Mutating an antibody Fv against an Hpt domain protein

The surface covered by this antibody was a mostly helical face of an Hpt domain-containing protein from Candidatus Kryptonium thompsoni. It combined aromatic and aliphatic side chains with charged ones and included a loop near the amino terminus. All structures and outcomes described here came from computation, and none was measured in the laboratory.

Target sequence: MGDIPADEWKKLIKFFIDTAEEKVNQMKKALETKDLKVIQLYAHQLKGSGEAFGFQEITEISELIEQKCILDSCSDDELCKMIQKLSDTIEKFKSRYIN

Starting Fv: VH: QVQLVQSGAEVKKPGASVKVSCKASGYTFDDLVISWVRQAPGQGLEWMGVIVSPLAQLYAQKLQGRVTMTTDTSTSTAYMELRSLRSDDTAVYYCARLVRMTLDVWGQGTTVTVSS VL: DIQMTQSPSSLSASVGDRVTITCRASEDINNALSWYQQKPGKAPKLLIYASSKLQTGVPSRFSGSGSGTDFTLTISSLQPEDFATYYCQQYFSLFTFGQGTKLEIK

Predicted starting complex, target first:
């Protein structure tokens, strides 16, 4: 995706961003109950859809979260920080592409 | 390594419908973003539309009202249904995965022949 | 709709030749252009994306250039396996393919 997408793509980009926000909210809720499988699922999905639209930073953070869930290799605090970084990144792209 | 495997060739009569499947294999499930492209005999490539799982689509204007694209996440399969077939719908139909807004992995193609 | 016009429609060249195929967009598409190779009976294969970036596994004799409305695919030293039809595609505003350029080996 170029720096400024044409209006015709905005419908799909908005769908992706709205869905990504909802998935991050669900990941935050899942962390409260330590449901790593739910966090892993949504991270896996955001990795794929981020790559499709060329949102590299979302893909990279999502892959890291997925791997940490698979390995069960980080604290709840570390995972919380990574999920918050993903949320912040999505907000950055929302401001840039959707306003 | 991702592969897209499409359903087999179809022969249809005008007015019928066809539904082509496109199964992703070689990795675990993720959200599929699949574009469909067709090619009439001896002609160039024509974009048909794109689906973002589960149900966000954009269709080429020429096909609005006649095409439906869907996904089944449990089987990692995308579907394209084209209704009210005409002889000029005779083509090879391809699915292709979207990566960085381009089409990097293509299915093998499904030949659909529409004849009376 | 953004229209993509390829030139030439067909050409013949010899092994070892430098081949240039052009693609013109009806409006500014920045660098949102890809090139595909298609051999008879096969699916297209992505060669170049973002105007000039080589897809993994594509030989370095292929290169792309251009921005805005005018784009070029170059094959620096034509090989027998390069006999194919080549398509450009814009992805700035939905997707539109050029009409194709058929490359024949003399």
């Amino acid at each position: 995706m170029g720096d400024i997408p044409a209006d015709e793509w905005k419908k799909l980009i908005k769908f992706f961003i709205d869905t990504a926000e909802e998935k991050v909210n669900q990941m935050k809720k899942a962390l409260e109950t330590k449901d790593l499988k739910v966090i892993q699922l949504y991270a896996h999905q955001l990795k794929g859809s981020g790559e499709a639209f060329g949102f590299q930073e979302i893909t990279e953070i999502s892959e890291l979260i997925e791997q940490k869930c698979i390995l069960d290799s980080c604290s709840d605090d570390e995972l919380c920080k990574m999920i918050q970084k993903l949320s912040d990144t999505i907000e950055k792209f929302k401001s840039r592409y959707i306003n | 390594q991702v592969q897209l495997v499409q359903s087999g060739a179809e022969v249809k009569k005008p007015g019928a419908s066809v539904k082509v499947s496109c199964k992703a294999s070689g990795y675990t499930f993720d959200d599929l973003v699949i574009s469909w492209v067709r090619q009439a005999p001896g002609q160039g490539l024509e974009w048909m539309g794109v689906i973002v799982s589960p149900l966000a689509q954009l269709y080429a204007q020429k096909l609005q009202g006649r095409v439906t694209m869907t996904t089944d996440t449990s089987t990692s399969t995308a579907y394209m249904e084209l209704r009210s077939l005409r002889s000029d719908d005779t083509a090879v139909y391809y699915c292709a995965r979207l990566v960085r807004m381009t089409l990097d992995v293509w299915g093998q193609g499904t030949t659909v022949t529409v004849s009376s | 709709d953004i229209q993509m016009t390829q030139s030439p429609s067909s050409l013949s060249a010899s092994v070892g030749d430098r081949v240039t195929i052009t693609c013109r967009a009806s409006e500014d598409i920045n660098n949102a252009l890809s090139w595909y190779q298609q051999k008879p009976g096969k699916a297209p294969k992505l060669l170049i994306y973002a105007s000039s970036k080589l897809q993994t596994g594509v030989p370095s004799r292929f290169s792309g250039s251009g921005s805005g409305t005018d784009f070029t695919l170059t094959i620096s030293s034509l090989q027998p396996e390069d006999f194919a039809t080549y398509y450009c595609q814009q992805y700035f505003s939905l997707f539109t393919f050029g009409q194709g350029t058929k490359l024949e080996i003399k």

HC and LC mark the antibody's heavy and light chains, and residues without a prefix belong to the target. Numbering runs sequentially along each chain. Each trial was compared with the parent, the best design up to that point.

Trial 1 changed LC asparagine 30 to glycine and LC phenylalanine 95 to tyrosine. The asparagine had no stable contact, and the phenylalanine lay against Trp9. The pair was a predicted gain for binding and became the parent. The tyrosine stayed on Trp9, the glycine grazed Asp3, and HC Asp30 gained a hydrogen bond to His44. These modest local changes did not reveal which mutation helped.

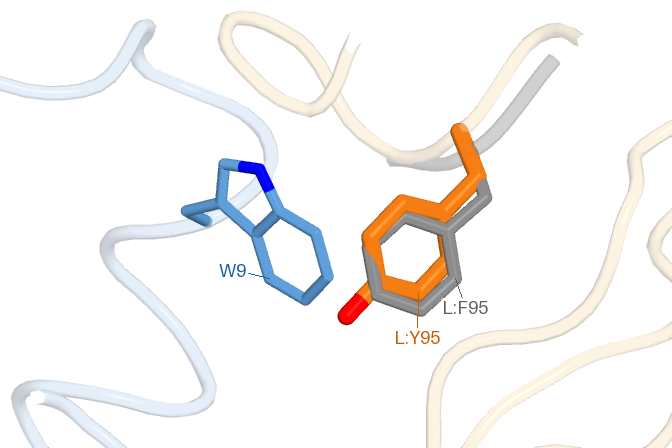
LC phenylalanine 95 to tyrosine beside Trp9, with the old side chain gray, the new one orange and target residues blue. Throughout, dashed lines are the polar contacts of just the one model drawn; the discussion ignores those that don't recur across predictions.

Trial 2 changed HC valine 52 to alanine, HC glutamine 57 to serine, HC leucine 98 to aspartate and LC serine 93 to glycine. The valine rested on Leu12, Phe15 and Phe53, the glutamine formed a backbone hydrogen bond to Lys11, the leucine brushed Ala52, and the serine bonded to Glu8. Predicted binding became far worse, and the parent stayed. No reliable pose emerged. Shrinking a hydrophobic contact and placing a charge near Ala52 were both plausible causes.

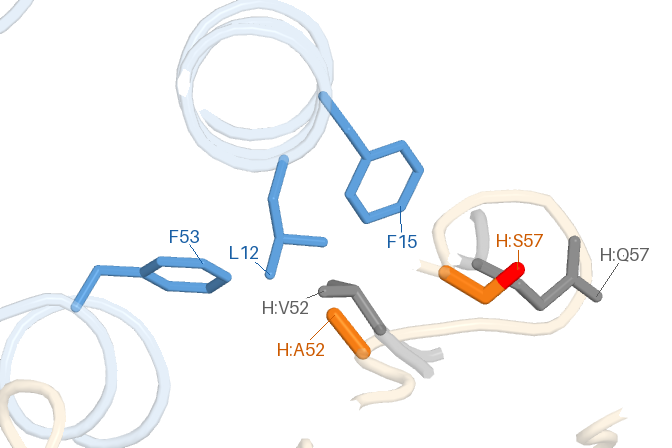
HC valine 52 to alanine and HC glutamine 57 to serine, with Leu12, Phe15 and Phe53.

Trial 3 changed HC threonine 28 to asparagine and LC phenylalanine 92 to alanine. The threonine lay against His44 and hydrogen-bonded to it, while the phenylalanine covered Ala6 and made a backbone hydrogen bond to Trp9. With these in the sequence, expected affinity was lower, and both were dropped. The asparagine and HC Asp30 lost hold of His44, and the alanine only skimmed Pro5, Ala6 and Trp9. A methyl group probably covered too little of this loop.

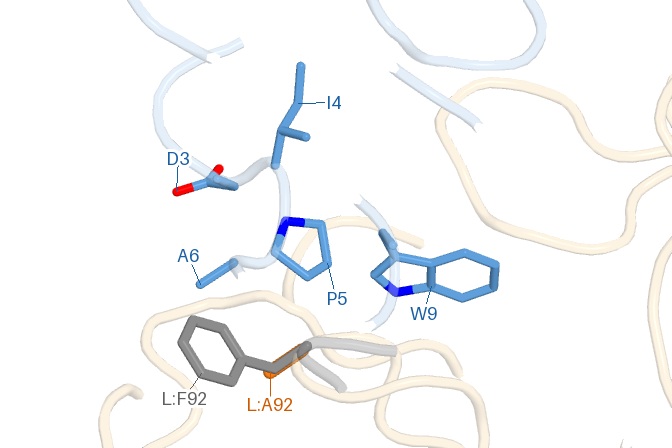
LC phenylalanine 92 to alanine, with Pro5, Ala6 and Trp9.

Trial 4 changed HC aspartate 31 to isoleucine, HC leucine 58 to phenylalanine, LC tyrosine 91 to arginine and LC leucine 94 to phenylalanine. The aspartate paired with Lys23, and the tyrosine made a backbone hydrogen bond to Trp9. The HC leucine touched Trp9, Lys11 and Leu12, and the LC leucine touched Glu8 and Trp9. The computed verdict was a large loss, so the parent remained. The arginine formed a salt bridge with Asp3, but the Lys23 bridge vanished and HC Phe58 left Trp9. The rigid new rings may have fitted less well than leucine.

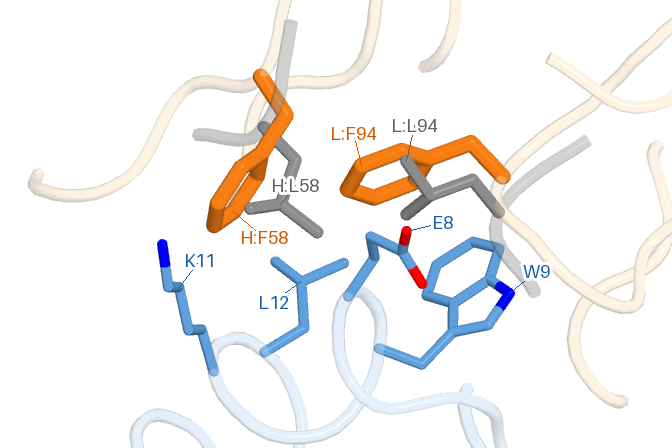
HC leucine 58 and LC leucine 94, each to phenylalanine, with Glu8, Trp9, Lys11 and Leu12.

Trial 5 changed HC valine 33 to threonine, HC leucine 55 to proline, HC alanine 56 to leucine and LC glycine 30 to phenylalanine. The valine contacted Ala52 and Phe53, the alanine contacted Phe15, and the leucine and glycine lay at the edges of Phe15 and Asp3, respectively. In the model, the mutant looked like a step backward and was discarded. HC Leu56 reached Lys11 and Leu12 as well as Phe15, but the threonine lost Phe53 and the phenylalanine found no lasting partner. A hydroxyl may have suited that nonpolar patch poorly.

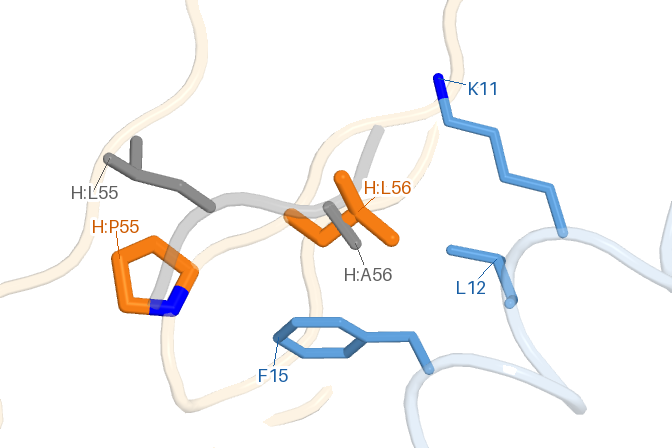
HC alanine 56 to leucine and HC leucine 55 to proline, with Lys11, Leu12 and Phe15.

Trial 6 changed HC leucine 98, which brushed Ala52, to isoleucine, and LC phenylalanine 92, which met Ala6 and Trp9, to tyrosine. The pair made little difference to predicted binding and was not kept. The tyrosine preserved the old contacts and the isoleucine settled on Ala52, while HC Val33 and HC Val52 slipped off Phe53. Small gains and losses may have cancelled.

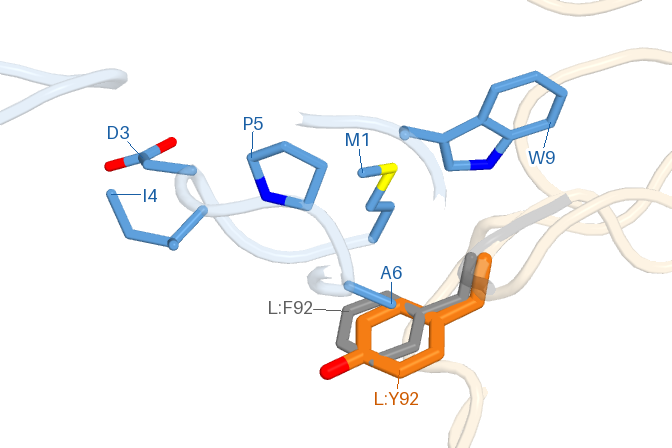
LC phenylalanine 92 to tyrosine, with Pro5, Ala6 and Trp9.

Trial 7 changed HC serine 53 to glutamate, LC tyrosine 91 to serine, LC phenylalanine 92 to tyrosine and LC leucine 94 to valine. The serine grazed Phe15, and all the LC residues met Trp9, with the phenylalanine also on Ala6 and the leucine on Glu8. Modelled binding worsened, leaving the parent in place. LC Tyr92 gained Pro5 and a backbone bond with Ala6, but all three LC positions loosened their hold on Trp9. Fresh contacts to that tryptophan from HC Val50 and LC Ser93 apparently did not compensate.

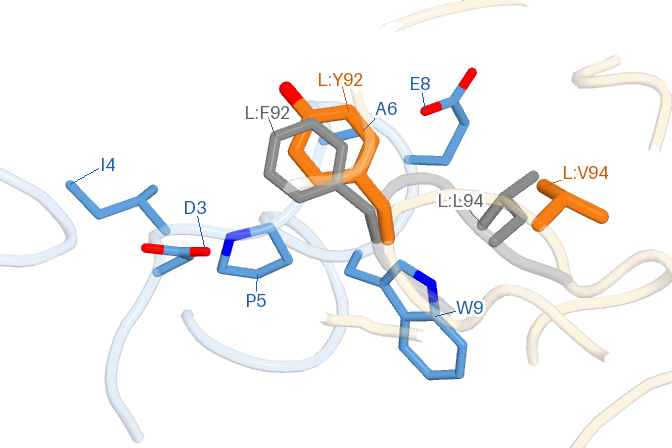
LC phenylalanine 92 to tyrosine and LC leucine 94 to valine, with Pro5, Ala6, Glu8 and Trp9.

Trial 8 changed HC valine 52 to glutamate, HC leucine 98 to methionine, HC valine 99 to alanine and LC phenylalanine 92 to tyrosine. HC Val52 sat on Leu12, Phe15 and Phe53, the leucine brushed Ala52, HC Val99 touched Glu51, and the phenylalanine met Ala6 and Trp9. Predicted affinity rose, and this design became the parent. The glutamate kept the valine's contacts and hydrogen-bonded to the Phe16 backbone. The methionine spanned Trp9, Ala52 and Phe53, the tyrosine added Pro5 and a backbone bond with Ala6, and HC Arg100 formed a salt bridge with Glu51. Fuller coverage of the aromatic patch probably helped, although no mutation was isolated.

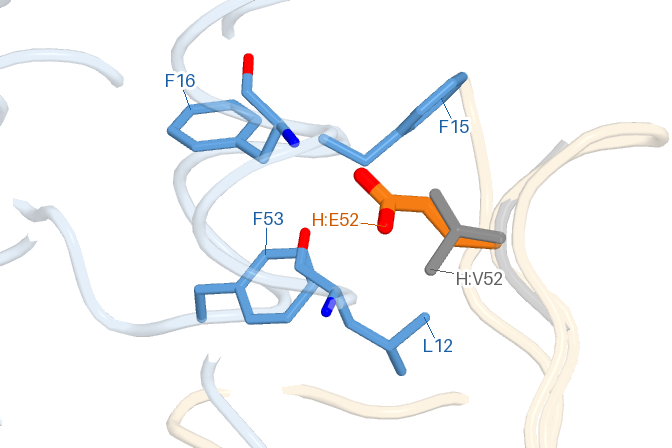
HC valine 52 to glutamate, with Leu12, Phe15, Phe16 and Phe53.

Trial 9 changed HC phenylalanine 29 to tyrosine, HC valine 33 to tryptophan, HC alanine 99 to arginine and HC methionine 101 to arginine. The phenylalanine touched His44, the valine touched Ala52 and Phe53, and the alanine skimmed Glu51 and Ala52. The methionine lay on Trp9 and Phe53 and shared a backbone bond with Ala52. The computed verdict was neutral, and the parent was retained. HC Arg101 kept the methionine's contacts, presumably through its long aliphatic stem. The tryptophan added Leu12 and Ser49, perhaps offset by HC Glu52 losing Phe15 and its Phe16 bond.

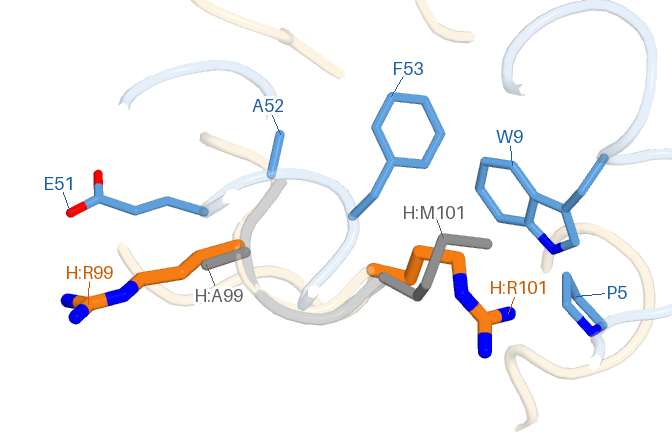
HC methionine 101 and HC alanine 99, each to arginine, with Pro5, Trp9, Glu51, Ala52 and Phe53.

Trial 10 changed HC glutamate 52 to leucine, HC methionine 98 to tyrosine, LC asparagine 31 to lysine and LC tyrosine 92 to valine. The glutamate contacted Leu12, Phe15, Phe16 and Phe53, and the methionine contacted Trp9, Ala52 and Phe53. The asparagine grazed Asp3, and the tyrosine held Pro5, Ala6 and Trp9. The mutant looked far weaker in the prediction and was set aside. Its pose was too uncertain to interpret, but altering several well-packed side chains together may have spoiled the fit.

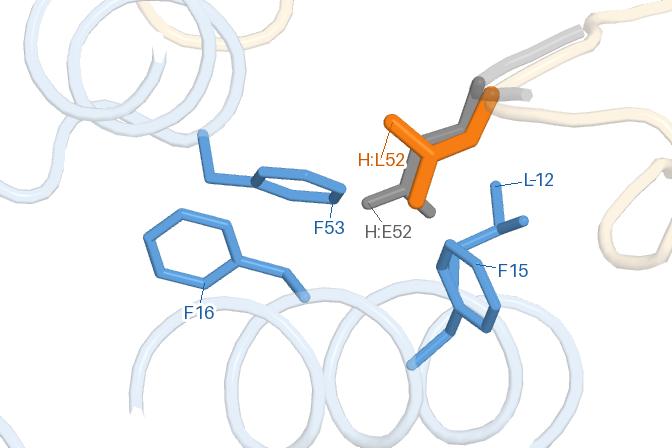
HC glutamate 52 to leucine, with Leu12, Phe15, Phe16 and Phe53.

Trial 11 changed HC leucine 58 to glutamine, LC tyrosine 92 to asparagine, LC serine 93 to aspartate and LC tyrosine 95 to valine. The leucine rested on Lys11 and Leu12, and the serine bonded to Glu8. Both tyrosines met Trp9, with LC Tyr92 also on Pro5 and Ala6. The set was a large predicted loss for binding and was not adopted. The antibody shifted, leaving the asparagine without a steady partner and the aspartate just reaching Tyr97. Removal of the rings and repulsion between the aspartate and Glu8 could both have contributed.

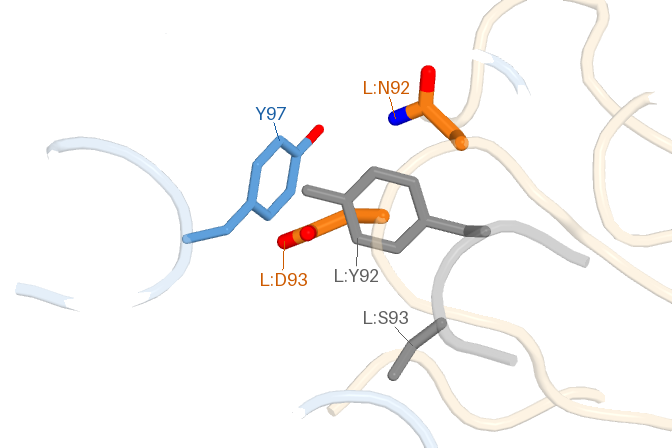
LC tyrosine 92 to asparagine and LC serine 93 to aspartate, with Tyr97 and the old binder superimposed on the new pose.

Trial 12 changed HC glutamine 57, which made a backbone bond to Lys11, to isoleucine, and LC alanine 32, which had no stable contact, to methionine. Predicted binding improved, and the mutant became the parent. The isoleucine kept the Lys11 bond, while the methionine lay along Asp3, Ile4 and Pro5. HC Met101 also reached Pro5, and HC Asp104 no longer sat near the like charge of Glu51. New packing on the amino-terminal loop was a likely contributor, though the mutations were not tried separately.

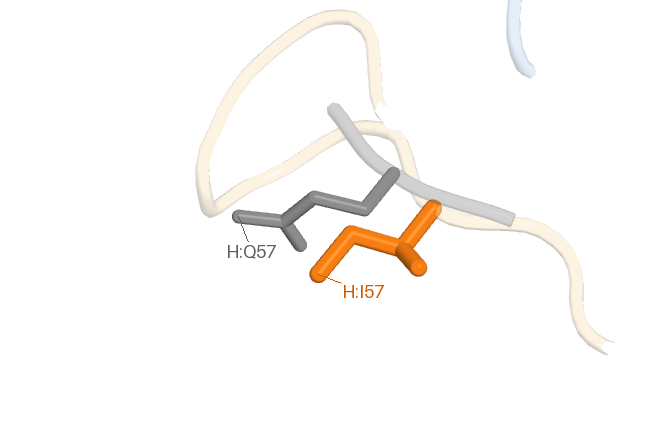
HC glutamine 57 to isoleucine, with no target residue near enough to be drawn.

Trial 13 changed HC tyrosine 27 to lysine, HC alanine 56 to arginine, LC methionine 32 to serine and LC leucine 94 to glycine. The tyrosine grazed Gly48, the alanine touched Leu12 and Phe15, the methionine covered Asp3 through Pro5, and the leucine touched Glu8 and Trp9. With these in place, expected affinity was much lower, and the parent stood. The arginine formed a salt bridge with Glu8, but the pose moved, the serine left the loop, and HC Met98 lost Trp9. The new charge pair apparently could not replace the lost packing.

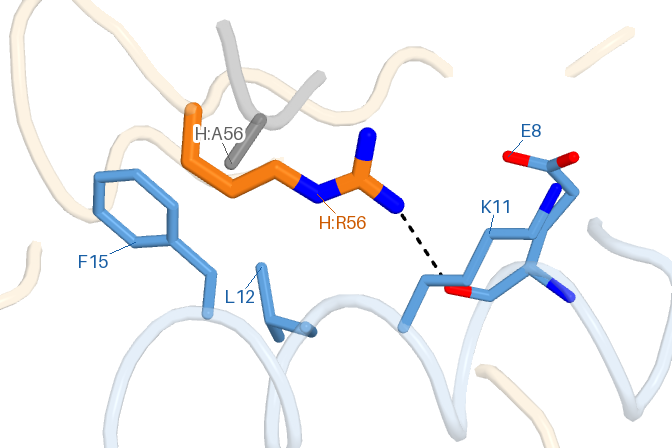
HC alanine 56 to arginine, with Glu8, Lys11, Leu12 and Phe15.

Trial 14 changed HC aspartate 31, by then only near Lys23, to proline, and HC leucine 58, on Lys11 and Leu12, to methionine. The computed verdict was roughly even, and neither was carried forward. The proline settled against Gln45 and Ser49, while the methionine kept only Lys11. The aspartate probably had little to lose, and methionine seemed a passable substitute for leucine.

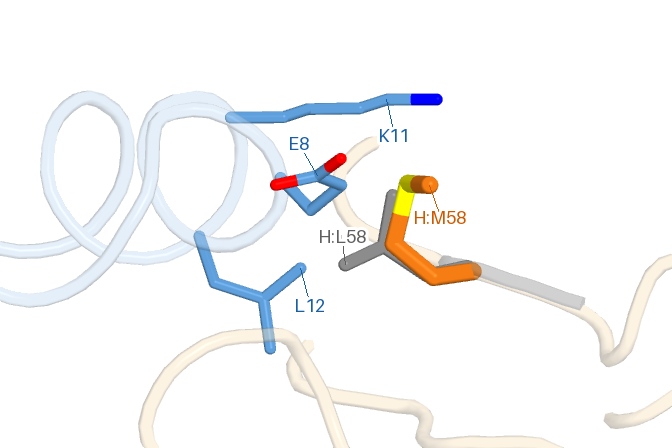
HC leucine 58 to methionine, with Glu8, Lys11 and Leu12.

Trial 15 changed HC valine 33 to methionine, HC leucine 58 to proline, HC arginine 100 to methionine and LC serine 93 to alanine. The valine touched Ala52, the leucine touched Lys11 and Leu12, and the serine bonded to Glu8. The arginine paired with Glu51 and shared backbone bonds with Glu51 and Ala52. The mutant looked weaker in the model and was dropped. HC Met100 kept the backbone bonds, but the salt bridge, the Glu8 bond and the leucine's packing disappeared. These losses probably outweighed the wider reach of HC Met33 to Leu12 and Phe53.

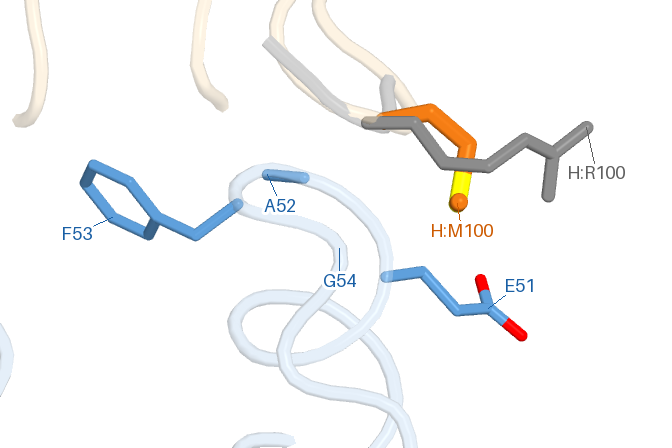
HC arginine 100 to methionine, with Glu51, Ala52, Phe53 and Gly54.

Trial 16 changed HC glutamate 52, on Leu12, Phe15 and Phe53, to proline, and LC leucine 94, on Glu8 and Trp9, to isoleucine. The pair was a predicted loss for binding, and the parent was kept. The proline retained only Leu12, the isoleucine only Glu8, and the HC Ile57 bond to Lys11 broke. Neither new shape seemed able to reach the aromatic rings.

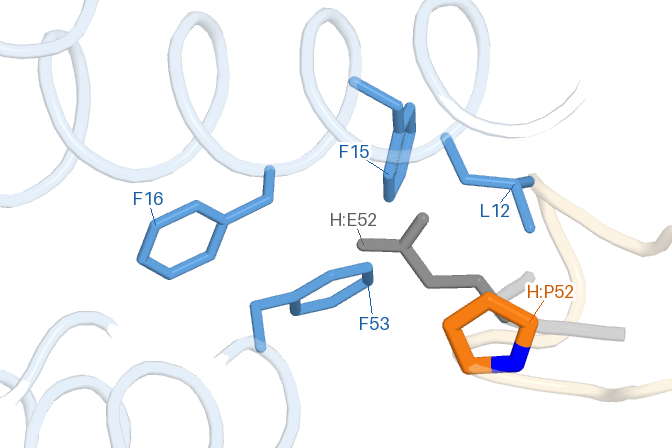
HC glutamate 52 to proline, with Leu12, Phe15, Phe16 and Phe53.

The best design was therefore that of trial 12, which also carried the mutations of trials 1 and 8. It was predicted to bind far better than the starting Fv, and its interface was modelled with confidence.

Final Fv: VH: QVQLVQSGAEVKKPGASVKVSCKASGYTFDDLVISWVRQAPGQGLEWMGVIESPLAILYAQKLQGRVTMTTDTSTSTAYMELRSLRSDDTAVYYCARMARMTLDVWGQGTTVTVSS VL: DIQMTQSPSSLSASVGDRVTITCRASEDIGNMLSWYQQKPGKAPKLLIYASSKLQTGVPSRFSGSGSGTDFTLTISSLQPEDFATYYCQQYYSLYTFGQGTKLEIK

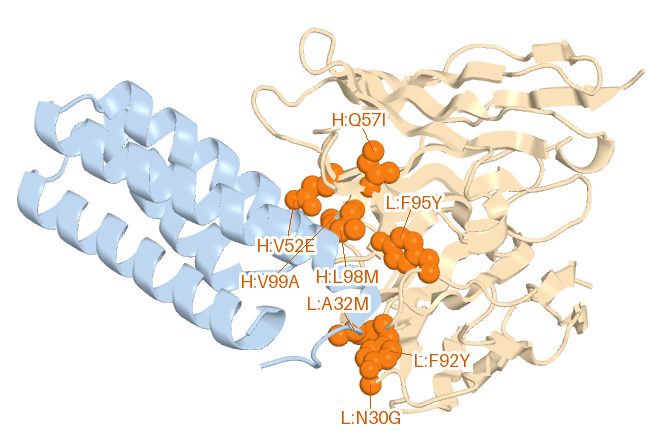
The final complex, with the target pale blue, the binder pale orange and side chains that differ from the start as orange spheres.

The predictions favored close packing around Trp9, Leu12, Phe15, Ala52 and Phe53. Long, flexible side chains suited this surface, with methionine at HC 98 and methionine or arginine at HC 101. HC 52 accepted valine or glutamate, both reaching Phe15 and Phe53, and HC 58 accepted leucine or methionine against Lys11. For the amino-terminal loop and Trp9, the models favored methionine at LC 32, aromatic residues at LC 91, 92 and 95, and leucine at LC 94. Polar support came from LC Ser93 with Glu8, HC Arg100 with Glu51, and backbone bonds from HC 57, 100 and 101.

The predictions disfavored designs that removed the ring at LC 92, replaced LC Ser93 or LC Leu94, put proline at HC 52 or 58, or gained a salt bridge while giving up packing. Because every trial combined mutations, these preferences applied more firmly to the combinations than to any single residue.